The target is a bacterial virulence-associated protein, and the binder is a designed protein of 94 residues.

Target sequence: MGIATNSSNQLANDFKEHFTGKLDEDTMKRTINTLETITEPQLKAATSYGASGSLASLVLYVKAQCNINGGKSFNGSAWGISFPGGGALFGDVYLADASSLDQLYSETTRFTFTATPVYTAFYFFDSKDNLLGHFQAGSVSTVAGAGSGSGSWS

Starting binder sequence: NEEEKEEKLDRLAEFVASPEGQNNPEYKELKRKFLANLDNPDGVRETFAEFLEFLKRKVPDFDEELYRELAEKFDKLPDAFVELLRRLAELEQQ

In silico complex, binder last:
């Protein structure tokens, strides 16, 4: 939807404007880049797997989990800005076009999250910042924000 | 060091996400205060400080040095945070 795409770009600009110099450079760069480059239509074209997860926020620090049904579990942590709280996530993991599930599991080292109280996404990257996949979920939480960090599947 | 800080932050986040944390009456009141002060940076600053005091009381091995670092960051961020929260709330309504 064009409104959602425009809102993501506005969020990236607002995040940059308000938090430059307040979070480390790498966190800022990866979060802004993710917010600028994602689109809803592109996110729905990939192979998907059912998944659940969780998100917990201490305002600047976030703990994230994503469990692919019948598969591996992602555990990660991030720095960013979000309303404190926690909640459960239910949705699907989508593979990026050039990626396999084995690559997602073995190559993920970094992630970015975006969240509202009703929707949360995780974007999984390798060490070269190539997108490997993403988790798109409905949520039952009060966490709202964005940030970037690291984690792995096990 | 950074790994030790992240482990301690993980424990705090696990508590906040847990049913024990989420259903705690003090946390629910703090959440209400955050929502009531979304356009008031001074109110957000006070509520962040109260939230950290809540965590200090509820998490058995709360690190005093980590507390001071978080409190300093919370004190410096309220105006920017209030603006981000307003923007996220507008995005949610779309």
């Amino acid at each position: 939807m064009g409104i959602a795409t425009n809102s993501s770009n506005q969020l990236a600009n607002d995040f940059k404007e308000h938090f430059t110099g307040k979070l480390d450079e790498d966190t800022m760069k990866r979060t802004i880049n993710t917010l600028e480059t994602i689109t809803e239509p592109q996110l729905k074209a990939a192979t998907s797997y059912g998944a659940s997860g969780s998100l917990a926020s201490l305002v600047l620090y976030v703990k994230a989990q994503c469990n692919i049904n019948g598969g591996k579990s992602f555990n990660g942590s991030a720095w960013g800005i979000s309303f404190p709280g926690g909640g459960a996530l239910f949705g699907d993991v989508y593979l990026a076009d050039a990626s396999s599930l084995d690559q997602l599991y073995s190559e993920t080292t970094r992630f970015t999250f975006t969240a509202t109280p009703v929707y949360t996404a995780f974007y999984f990257f390798d060490s070269k910042d190539n997108l490997l996949g993403h988790f798109q979920a409905g949520s039952v939480s009060t966490v709202a924000g964005a940030g970037s960090g690291s984690g792995s599947w096990s | 060091n950074e790994e030790e800080k992240e482990e301690k932050l993980d424990r705090l986040a696990e508590f906040v996400a847990s049913p024990e944390g989420q259903n705690n009456p003090e946390y629910k009141e703090l959440k209400r205060k955050f929502l009531a002060n979304l356009d008031n940076p001074d109110g957000v600053r006070e509520t962040f400080a109260e939230f950290l005091e809540f965590l200090k009381r509820k998490v058995p091995d709360f690190d005093e040095e980590l507390y001071r670092e978080l409190a300093e960051k919370f004190d410096k961020l309220p105006d920017a945070f209030v603006e981000l929260l307003r923007r996220l709330a507008e995005l949610e309504q779309q």

Every structure and every change in binding described here is computed by a predictive model; nothing has been measured in the laboratory.

The first step makes four replacements in the starting design, which serves as the current lead. On helix 1, glutamine takes the place of Glu14, which forms a salt bridge with the target's Lys63, and leucine the place of Val16, which lies against the target's Leu58 and Gly85. On helix 3, glutamine replaces Lys31, a neighbor of the target's Thr142. On helix 5, aspartate replaces Leu91, which touches the target's Ser7. The combined substitution is predicted to reduce affinity for the target, and the current lead stands. The model gives no trustworthy placement for the new side chains. Losing the charge that answers Lys63 may contribute, though the four changes cannot be separated.

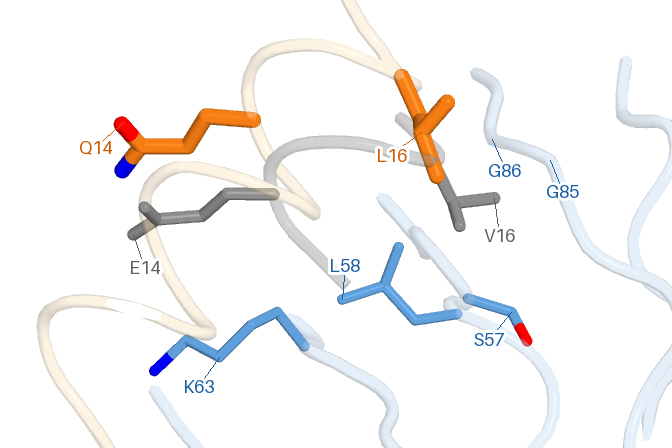
Leucine in place of Val16 and glutamine in place of Glu14, near the target's Leu58, Lys63 and Gly85; old side chains are gray, new ones orange and target residues blue. The close-ups each come from a single predicted structure, whose polar contacts are dashed; the text follows the consensus of the predictions, so the two can differ.

The second step puts asparagine in place of Ala17, which sits on helix 1 against the target's Ala56, and serine in place of Arg87, which forms a salt bridge on helix 5 with the target's Asp14. The pair renders the binder neither more nor less potent in the prediction, so the current lead is kept. Asn17 still touches Ala56 and adds a hydrogen bond to the backbone of the target's Gly87. Ser87 keeps a hydrogen bond to Asp14, while the binder's Ala13 loses its contact with the target's Leu58. The new hydrogen bonds may roughly offset what is lost.

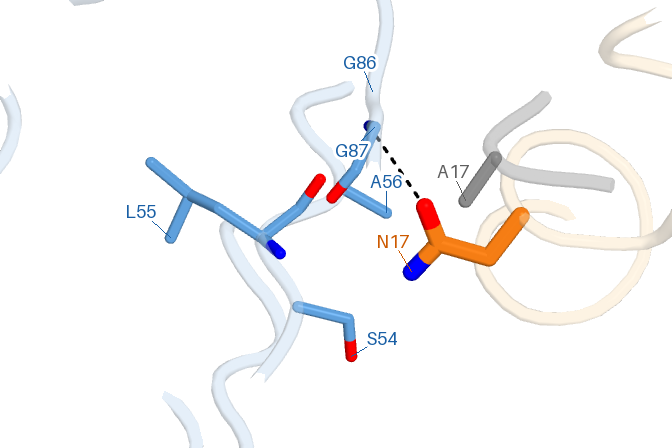
Asparagine in place of Ala17, near the target's Ala56 and Gly87.

The third step stays on helix 1: lysine in place of Leu9, which lies against the target's Tyr61 and Trp79, and isoleucine in place of Leu12, which covers the target's Leu58. A quick pass on this pair: it seems to hurt predicted binding, and neither replacement is carried forward. No reliable new contacts can be read from the model. A charged lysine is probably a poor substitute for a greasy side chain beside two aromatic rings, but the isoleucine may also matter.

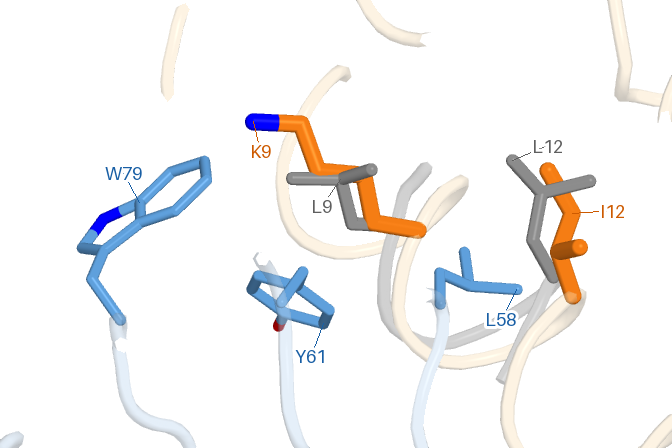
Lysine in place of Leu9 and isoleucine in place of Leu12, near the target's Leu58, Tyr61 and Trp79.

The fourth step places tyrosine in place of Asp10, which hydrogen-bonds to the target's Tyr61 from helix 1. On helix 5, isoleucine replaces Ala80, a neighbor of the target's His18 and Phe19, and leucine replaces Glu83, which also touches His18. The triple substitution is predicted to reduce affinity for the target, and the current lead remains. The new arrangement is too uncertain to describe. All three side chains become larger or less polar, which may suit these places badly, but none can be singled out.

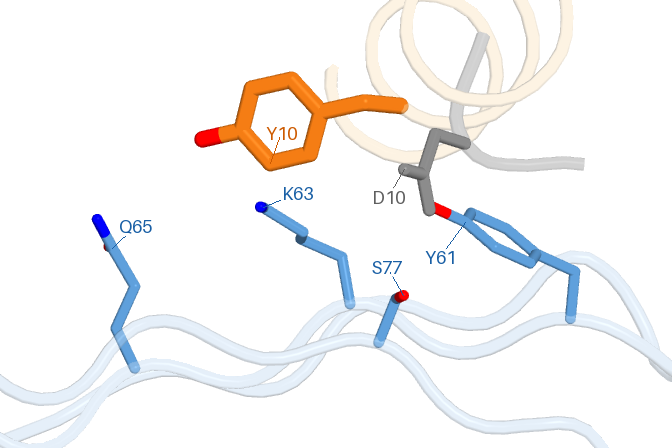
Tyrosine in place of Asp10, near the target's Tyr61, Lys63 and Ser77.

The fifth step puts phenylalanine in place of Ala13, a small residue on helix 1 that touches the target's Leu58, and serine in place of Glu14, the partner of the target's Lys63. Together they render the binder less potent in the prediction, and the lead does not change. The model does not settle on a pose for either. Phenylalanine may be too bulky where alanine fits, and serine cannot supply the lost negative charge; the two effects stay entangled.

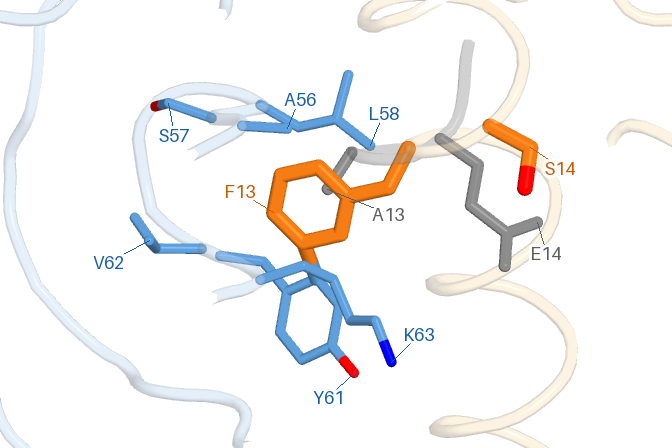
Phenylalanine in place of Ala13 and serine in place of Glu14, near the target's Leu58 and Lys63.

The sixth step makes four replacements. On helix 1, isoleucine replaces Leu9, which faces the target's Tyr61 and Trp79, and serine replaces Val16, which faces Leu58 and Gly85. On helix 5, isoleucine replaces Phe81, which covers the target's Ile81 and Ser82, and lysine replaces Leu84, which nestles among Phe15, Phe19 and Ile81. A quick pass on the set: it seems to hurt predicted binding, and the current lead holds. Where the new side chains go is unclear. Polar serine and charged lysine probably serve nonpolar surroundings poorly.

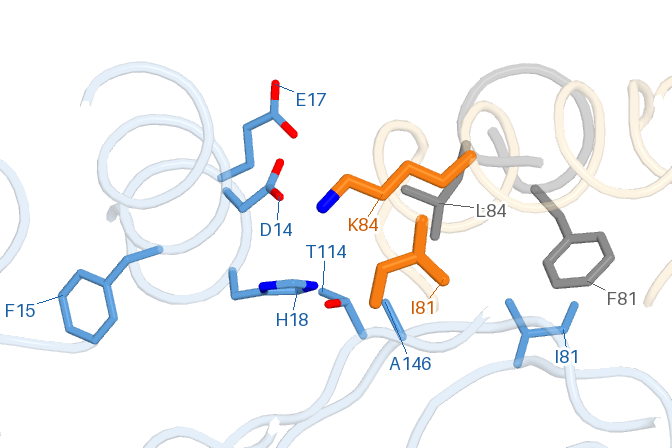
Lysine in place of Leu84 and isoleucine in place of Phe81, near the target's Phe15, His18 and Ile81.

The seventh step exchanges three nonpolar residues. Tyrosine replaces Phe34 on helix 3, which sits on the target's Phe83 and Pro84; valine replaces Phe51 on helix 4, which touches Leu58 and Pro84; and tyrosine replaces Leu77 on helix 5, which touches Lys22 and Leu60. This substitution is predicted to reduce affinity for the target, leaving the current lead in place. The modelled contacts are not dependable enough to explain the result. Valine's smaller surface may leave Pro84 less well covered.

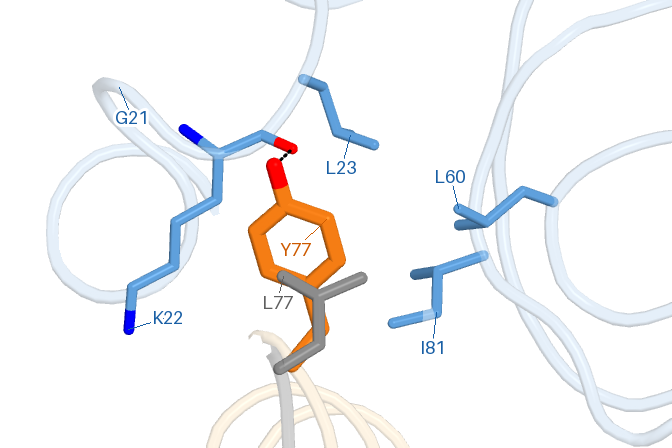
Tyrosine in place of Leu77, near the target's Lys22, Leu60 and Ile81.

The eighth step puts leucine in place of Ala13, beside the target's Leu58 on helix 1, and changes three residues of helix 5. Lysine replaces Arg87, the salt-bridge partner of Asp14; asparagine replaces Leu88, which touches Leu11, Ala144 and Gly145; and phenylalanine replaces Glu92, which lies by Thr116 and Pro117. The four render the binder less potent in the prediction, and none is kept. No firm contacts emerge. Lys87 preserves the positive charge, so extra bulk at 13 or lost nonpolar surface at 88 may be likelier causes.

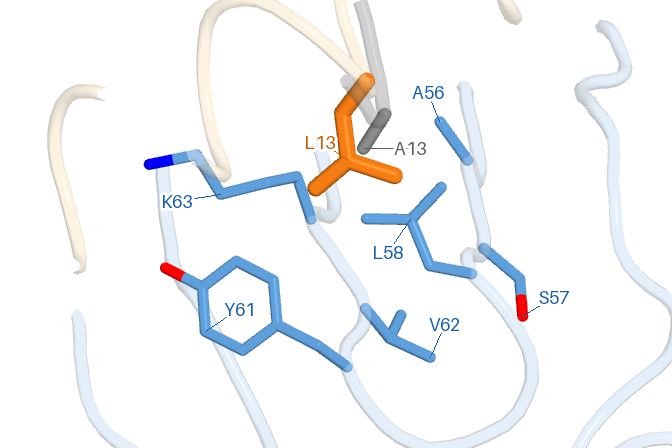
Leucine in place of Ala13, near the target's Ala56, Leu58 and Tyr61.

The ninth step places methionine in place of Leu9, which covers the target's Tyr61 and Trp79, glutamine in place of Glu14, which pairs with Lys63, and tyrosine in place of Glu92, which lies by Thr116 and Pro117. A quick pass on the trio: it seems to hurt predicted binding, so the lead is unchanged. The model is unsure of the new side chains. Glutamine is similar in size to glutamate but uncharged, so a weaker answer to Lys63 is one plausible cause.

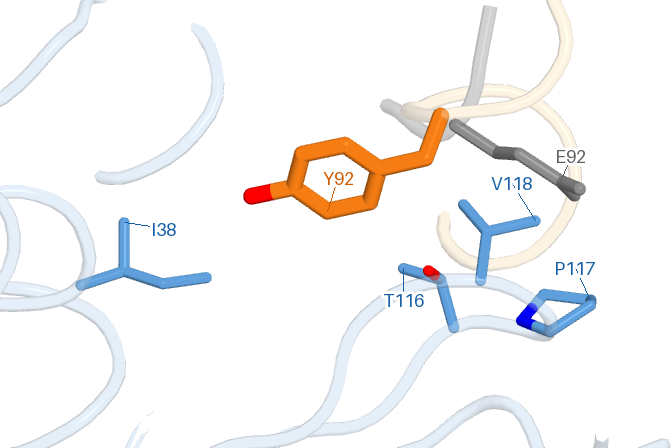
Tyrosine in place of Glu92, near the target's Thr116 and Pro117.

The tenth step puts tyrosine in place of Ala13, next to the target's Leu58, and threonine in place of Glu83, which touches His18 from helix 5. The pair is predicted to reduce affinity for the target, and the current lead continues. Neither newcomer has a dependable position. A large side chain at 13 may again be hard to accommodate, although threonine's share is unknown.

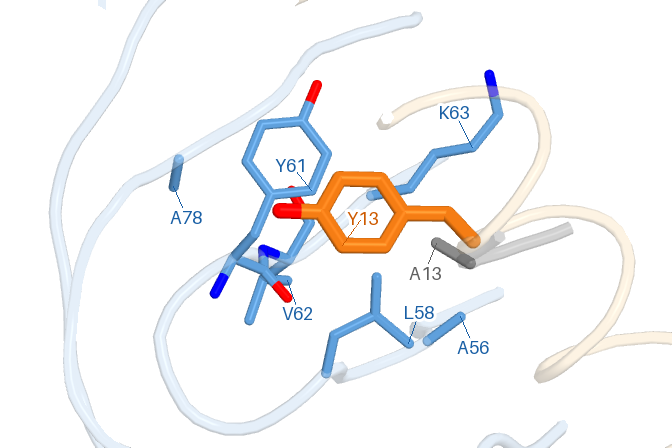
Tyrosine in place of Ala13, laid onto the earlier design's pose, near the target's Leu58, Tyr61 and Lys63.

The eleventh step makes three replacements on helix 1 and one on helix 5. Tyrosine replaces Glu6, which only grazes the target's Tyr61 and Trp79; asparagine replaces Asp10, which hydrogen-bonds to Tyr61; aspartate replaces Glu14, which pairs with Lys63; and glutamate replaces Asp79, which has no lasting contact. Together they render the binder far more potent in the prediction, and all four enter the current lead. Tyr6 now covers Tyr61, Ser77 and Trp79 and hydrogen-bonds to Trp79. Asn10 keeps its hydrogen bond to Tyr61 and touches Lys63, Asp14 retains the salt bridge, and Glu79 just reaches Lys22. Tyr6's new aromatic contacts are a likely contributor, but the gain belongs to the group.

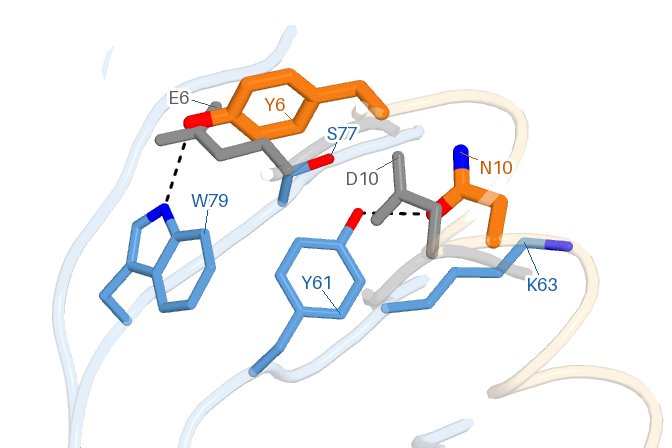
Asparagine in place of Asp10 and tyrosine in place of Glu6, near the target's Tyr61, Lys63, Ser77 and Trp79.

The twelfth step puts glutamate in place of Gln22, which hydrogen-bonds from helix 2 to the backbone of the target's Gly86. On helix 5, isoleucine replaces Leu70, which touches Trp79, and glutamate replaces Leu88, which touches Ala144. A quick pass on the three: they seem to hurt predicted binding badly, and the lead stays as it was. Glu22 keeps the hydrogen bond and Glu88 still meets Ala144, but Ile70 leaves Trp79 and merely skims Leu60. A charge at 88 may also sit poorly on a nonpolar patch.

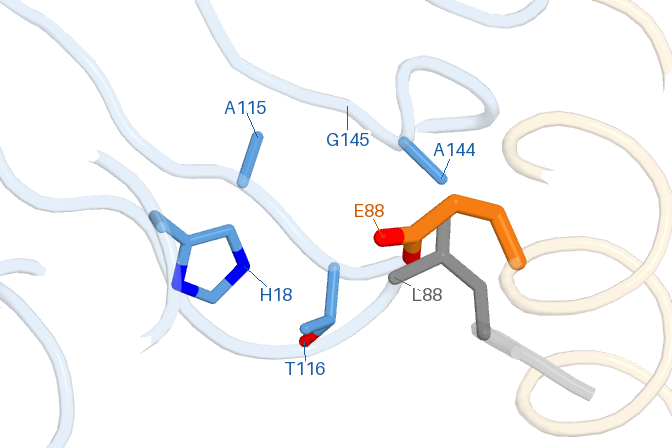
Glutamate in place of Leu88, near the target's Thr116, Ala144 and Gly145.

The thirteenth step works on helix 5: tyrosine in place of Lys76 and leucine in place of Glu79, both of which have only a passing contact with the target's Lys22, and alanine in place of Leu88, which sits on Ala144. The substitution is predicted to reduce affinity for the target strongly, and nothing is carried forward. Tyr76 only brushes His18, Leu79 finds no stable partner, and Ala88 scarcely reaches Pro117 and Ala144. The binder's Leu77 trades Lys22 for Ile81. Alanine's smaller nonpolar surface at 88 may be part of the cause.

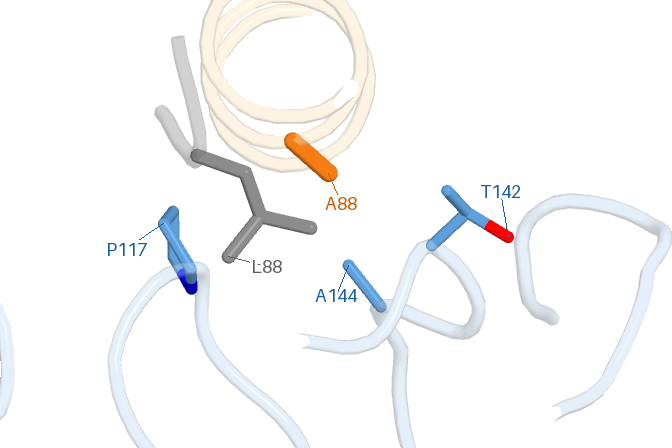
Alanine in place of Leu88, with the old binder laid onto the new pose, near the target's Pro117, Thr142 and Ala144.

The fourteenth step puts glutamate in place of Leu12, which covers the target's Leu58 from helix 1, and alanine in place of Leu85, which touches Phe83 from helix 5. The two render the binder far less potent in the prediction, and the current lead survives. The new contacts cannot be assigned with confidence. Both changes remove nonpolar surface facing nonpolar residues, and glutamate adds a charge, which plausibly accounts for the loss.

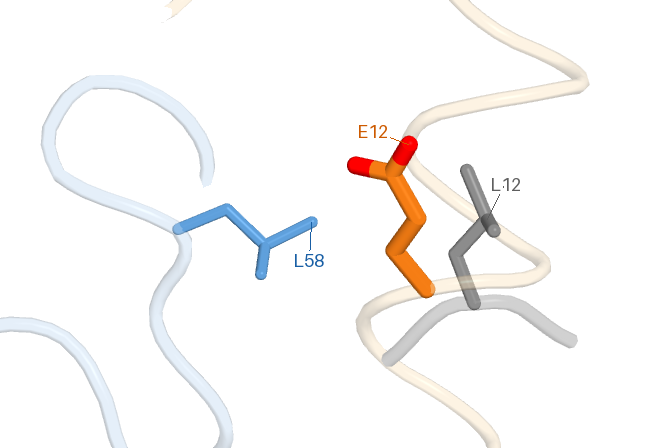
Glutamate in place of Leu12, near the target's Leu58.

The fifteenth step puts methionine in place of Gln22, which hydrogen-bonds to the backbone of Gly86, glutamine in place of Lys31, which lies on the target's Phe83, and glutamate in place of Ala80, which touches Phe19 and Lys22. A quick pass on this set: it seems to help predicted binding, and all three join the current lead. Met22 now covers Gly85 and Thr142, Gln31 stays on Phe83, and Glu80 forms a salt bridge with Lys22 while touching Ile81. That opposite-charge pairing may help, though the three changes are not tested apart.

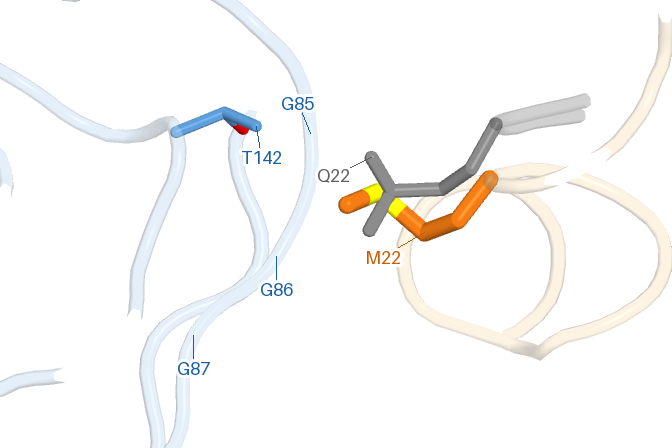
Methionine in place of Gln22, near the target's Gly85, Gly86 and Thr142.

The sixteenth step returns to helix 1, with methionine in place of Asn10, which hydrogen-bonds to Tyr61 and touches Lys63, and leucine in place of Asp14, which forms the salt bridge with Lys63. This pair is predicted to reduce affinity for the target greatly, and the lead is retained. Its new contacts are not resolved. Two nonpolar side chains cannot replace the hydrogen bond and the charge pairing, a likely reason for the drop.

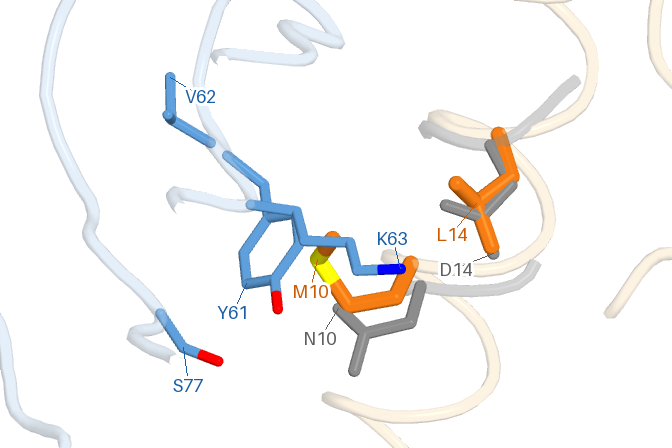
Methionine in place of Asn10 and leucine in place of Asp14, laid onto the earlier design's pose, near the target's Tyr61 and Lys63.

The seventeenth step puts phenylalanine in place of Tyr27, which touches Pro84 from helix 3 and hydrogen-bonds to the backbone of Pro84 and Gly85, and glutamate in place of Leu91, which has no settled contact near the end of helix 5. The two render the binder more potent in the prediction, and both are adopted. Phe27 lies on Pro84 and Gly85, Glu91 only grazes Thr116 and Pro117, and Gln31 gains a hydrogen bond to the backbone of Pro84. Met22 lets go of Thr142. Gln31's new bond may partly compensate for those lost with tyrosine.

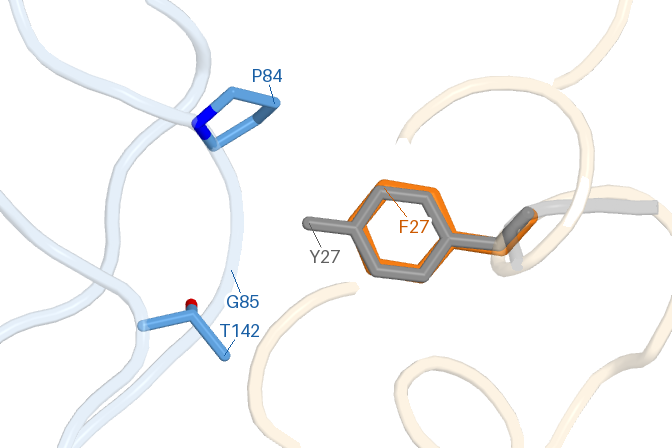
Phenylalanine in place of Tyr27, near the target's Pro84, Gly85 and Thr142.

This last lead is the best design overall, and it is predicted to bind far better than the starting one.

Final binder sequence: NEEEKYEKLNRLADFVASPEGMNNPEFKELQRKFLANLDNPDGVRETFAEFLEFLKRKVPDFDEELYRELAEKFDKLPEEFVELLRRLAEEEQQ

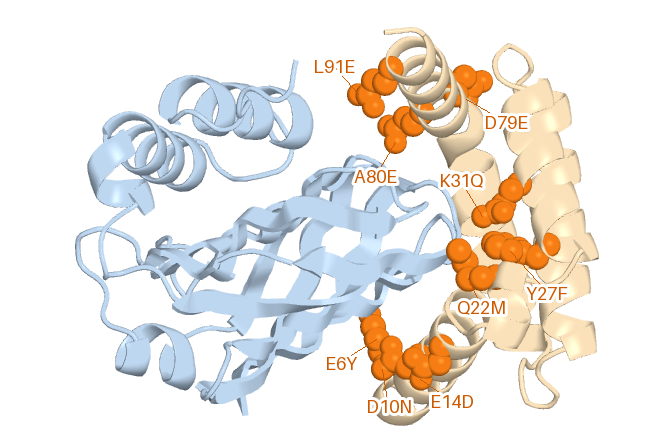
The whole final complex, with the target pale blue, the binder pale orange and the side chains that differ from the start shown as orange spheres.

Taken together, the predictions favor a binder whose helix 1 matches a mixed surface. Position 6 suits an aromatic residue beside the target's Tyr61 and Trp79, and position 9 a leucine. Position 10 suits a polar side chain that can hydrogen-bond to Tyr61, and position 14 an acid to pair with Lys63; every uncharged replacement at 14 belongs to a losing set. Position 12 should stay leucine against Leu58, and position 13 should stay small, since phenylalanine, leucine and tyrosine all appear in losing sets.

Around the target's Phe83, Pro84 and Gly85, the favored partners are nonpolar residues at 22, 27, 34 and 51, with glutamine at 31. On helix 5, leucine at 84, 85 and 88 and phenylalanine at 81 supply nonpolar cover, while glutamate at 80 is acceptable near Lys22. Phe48 and Phe74, never varied, cover Val59 and Leu60.

What to avoid is charge or lost bulk at 88, charge at 12, and nonpolar side chains at 10 and 14. Because most replacements are tried in groups, these remain leanings of the model, not isolated effects.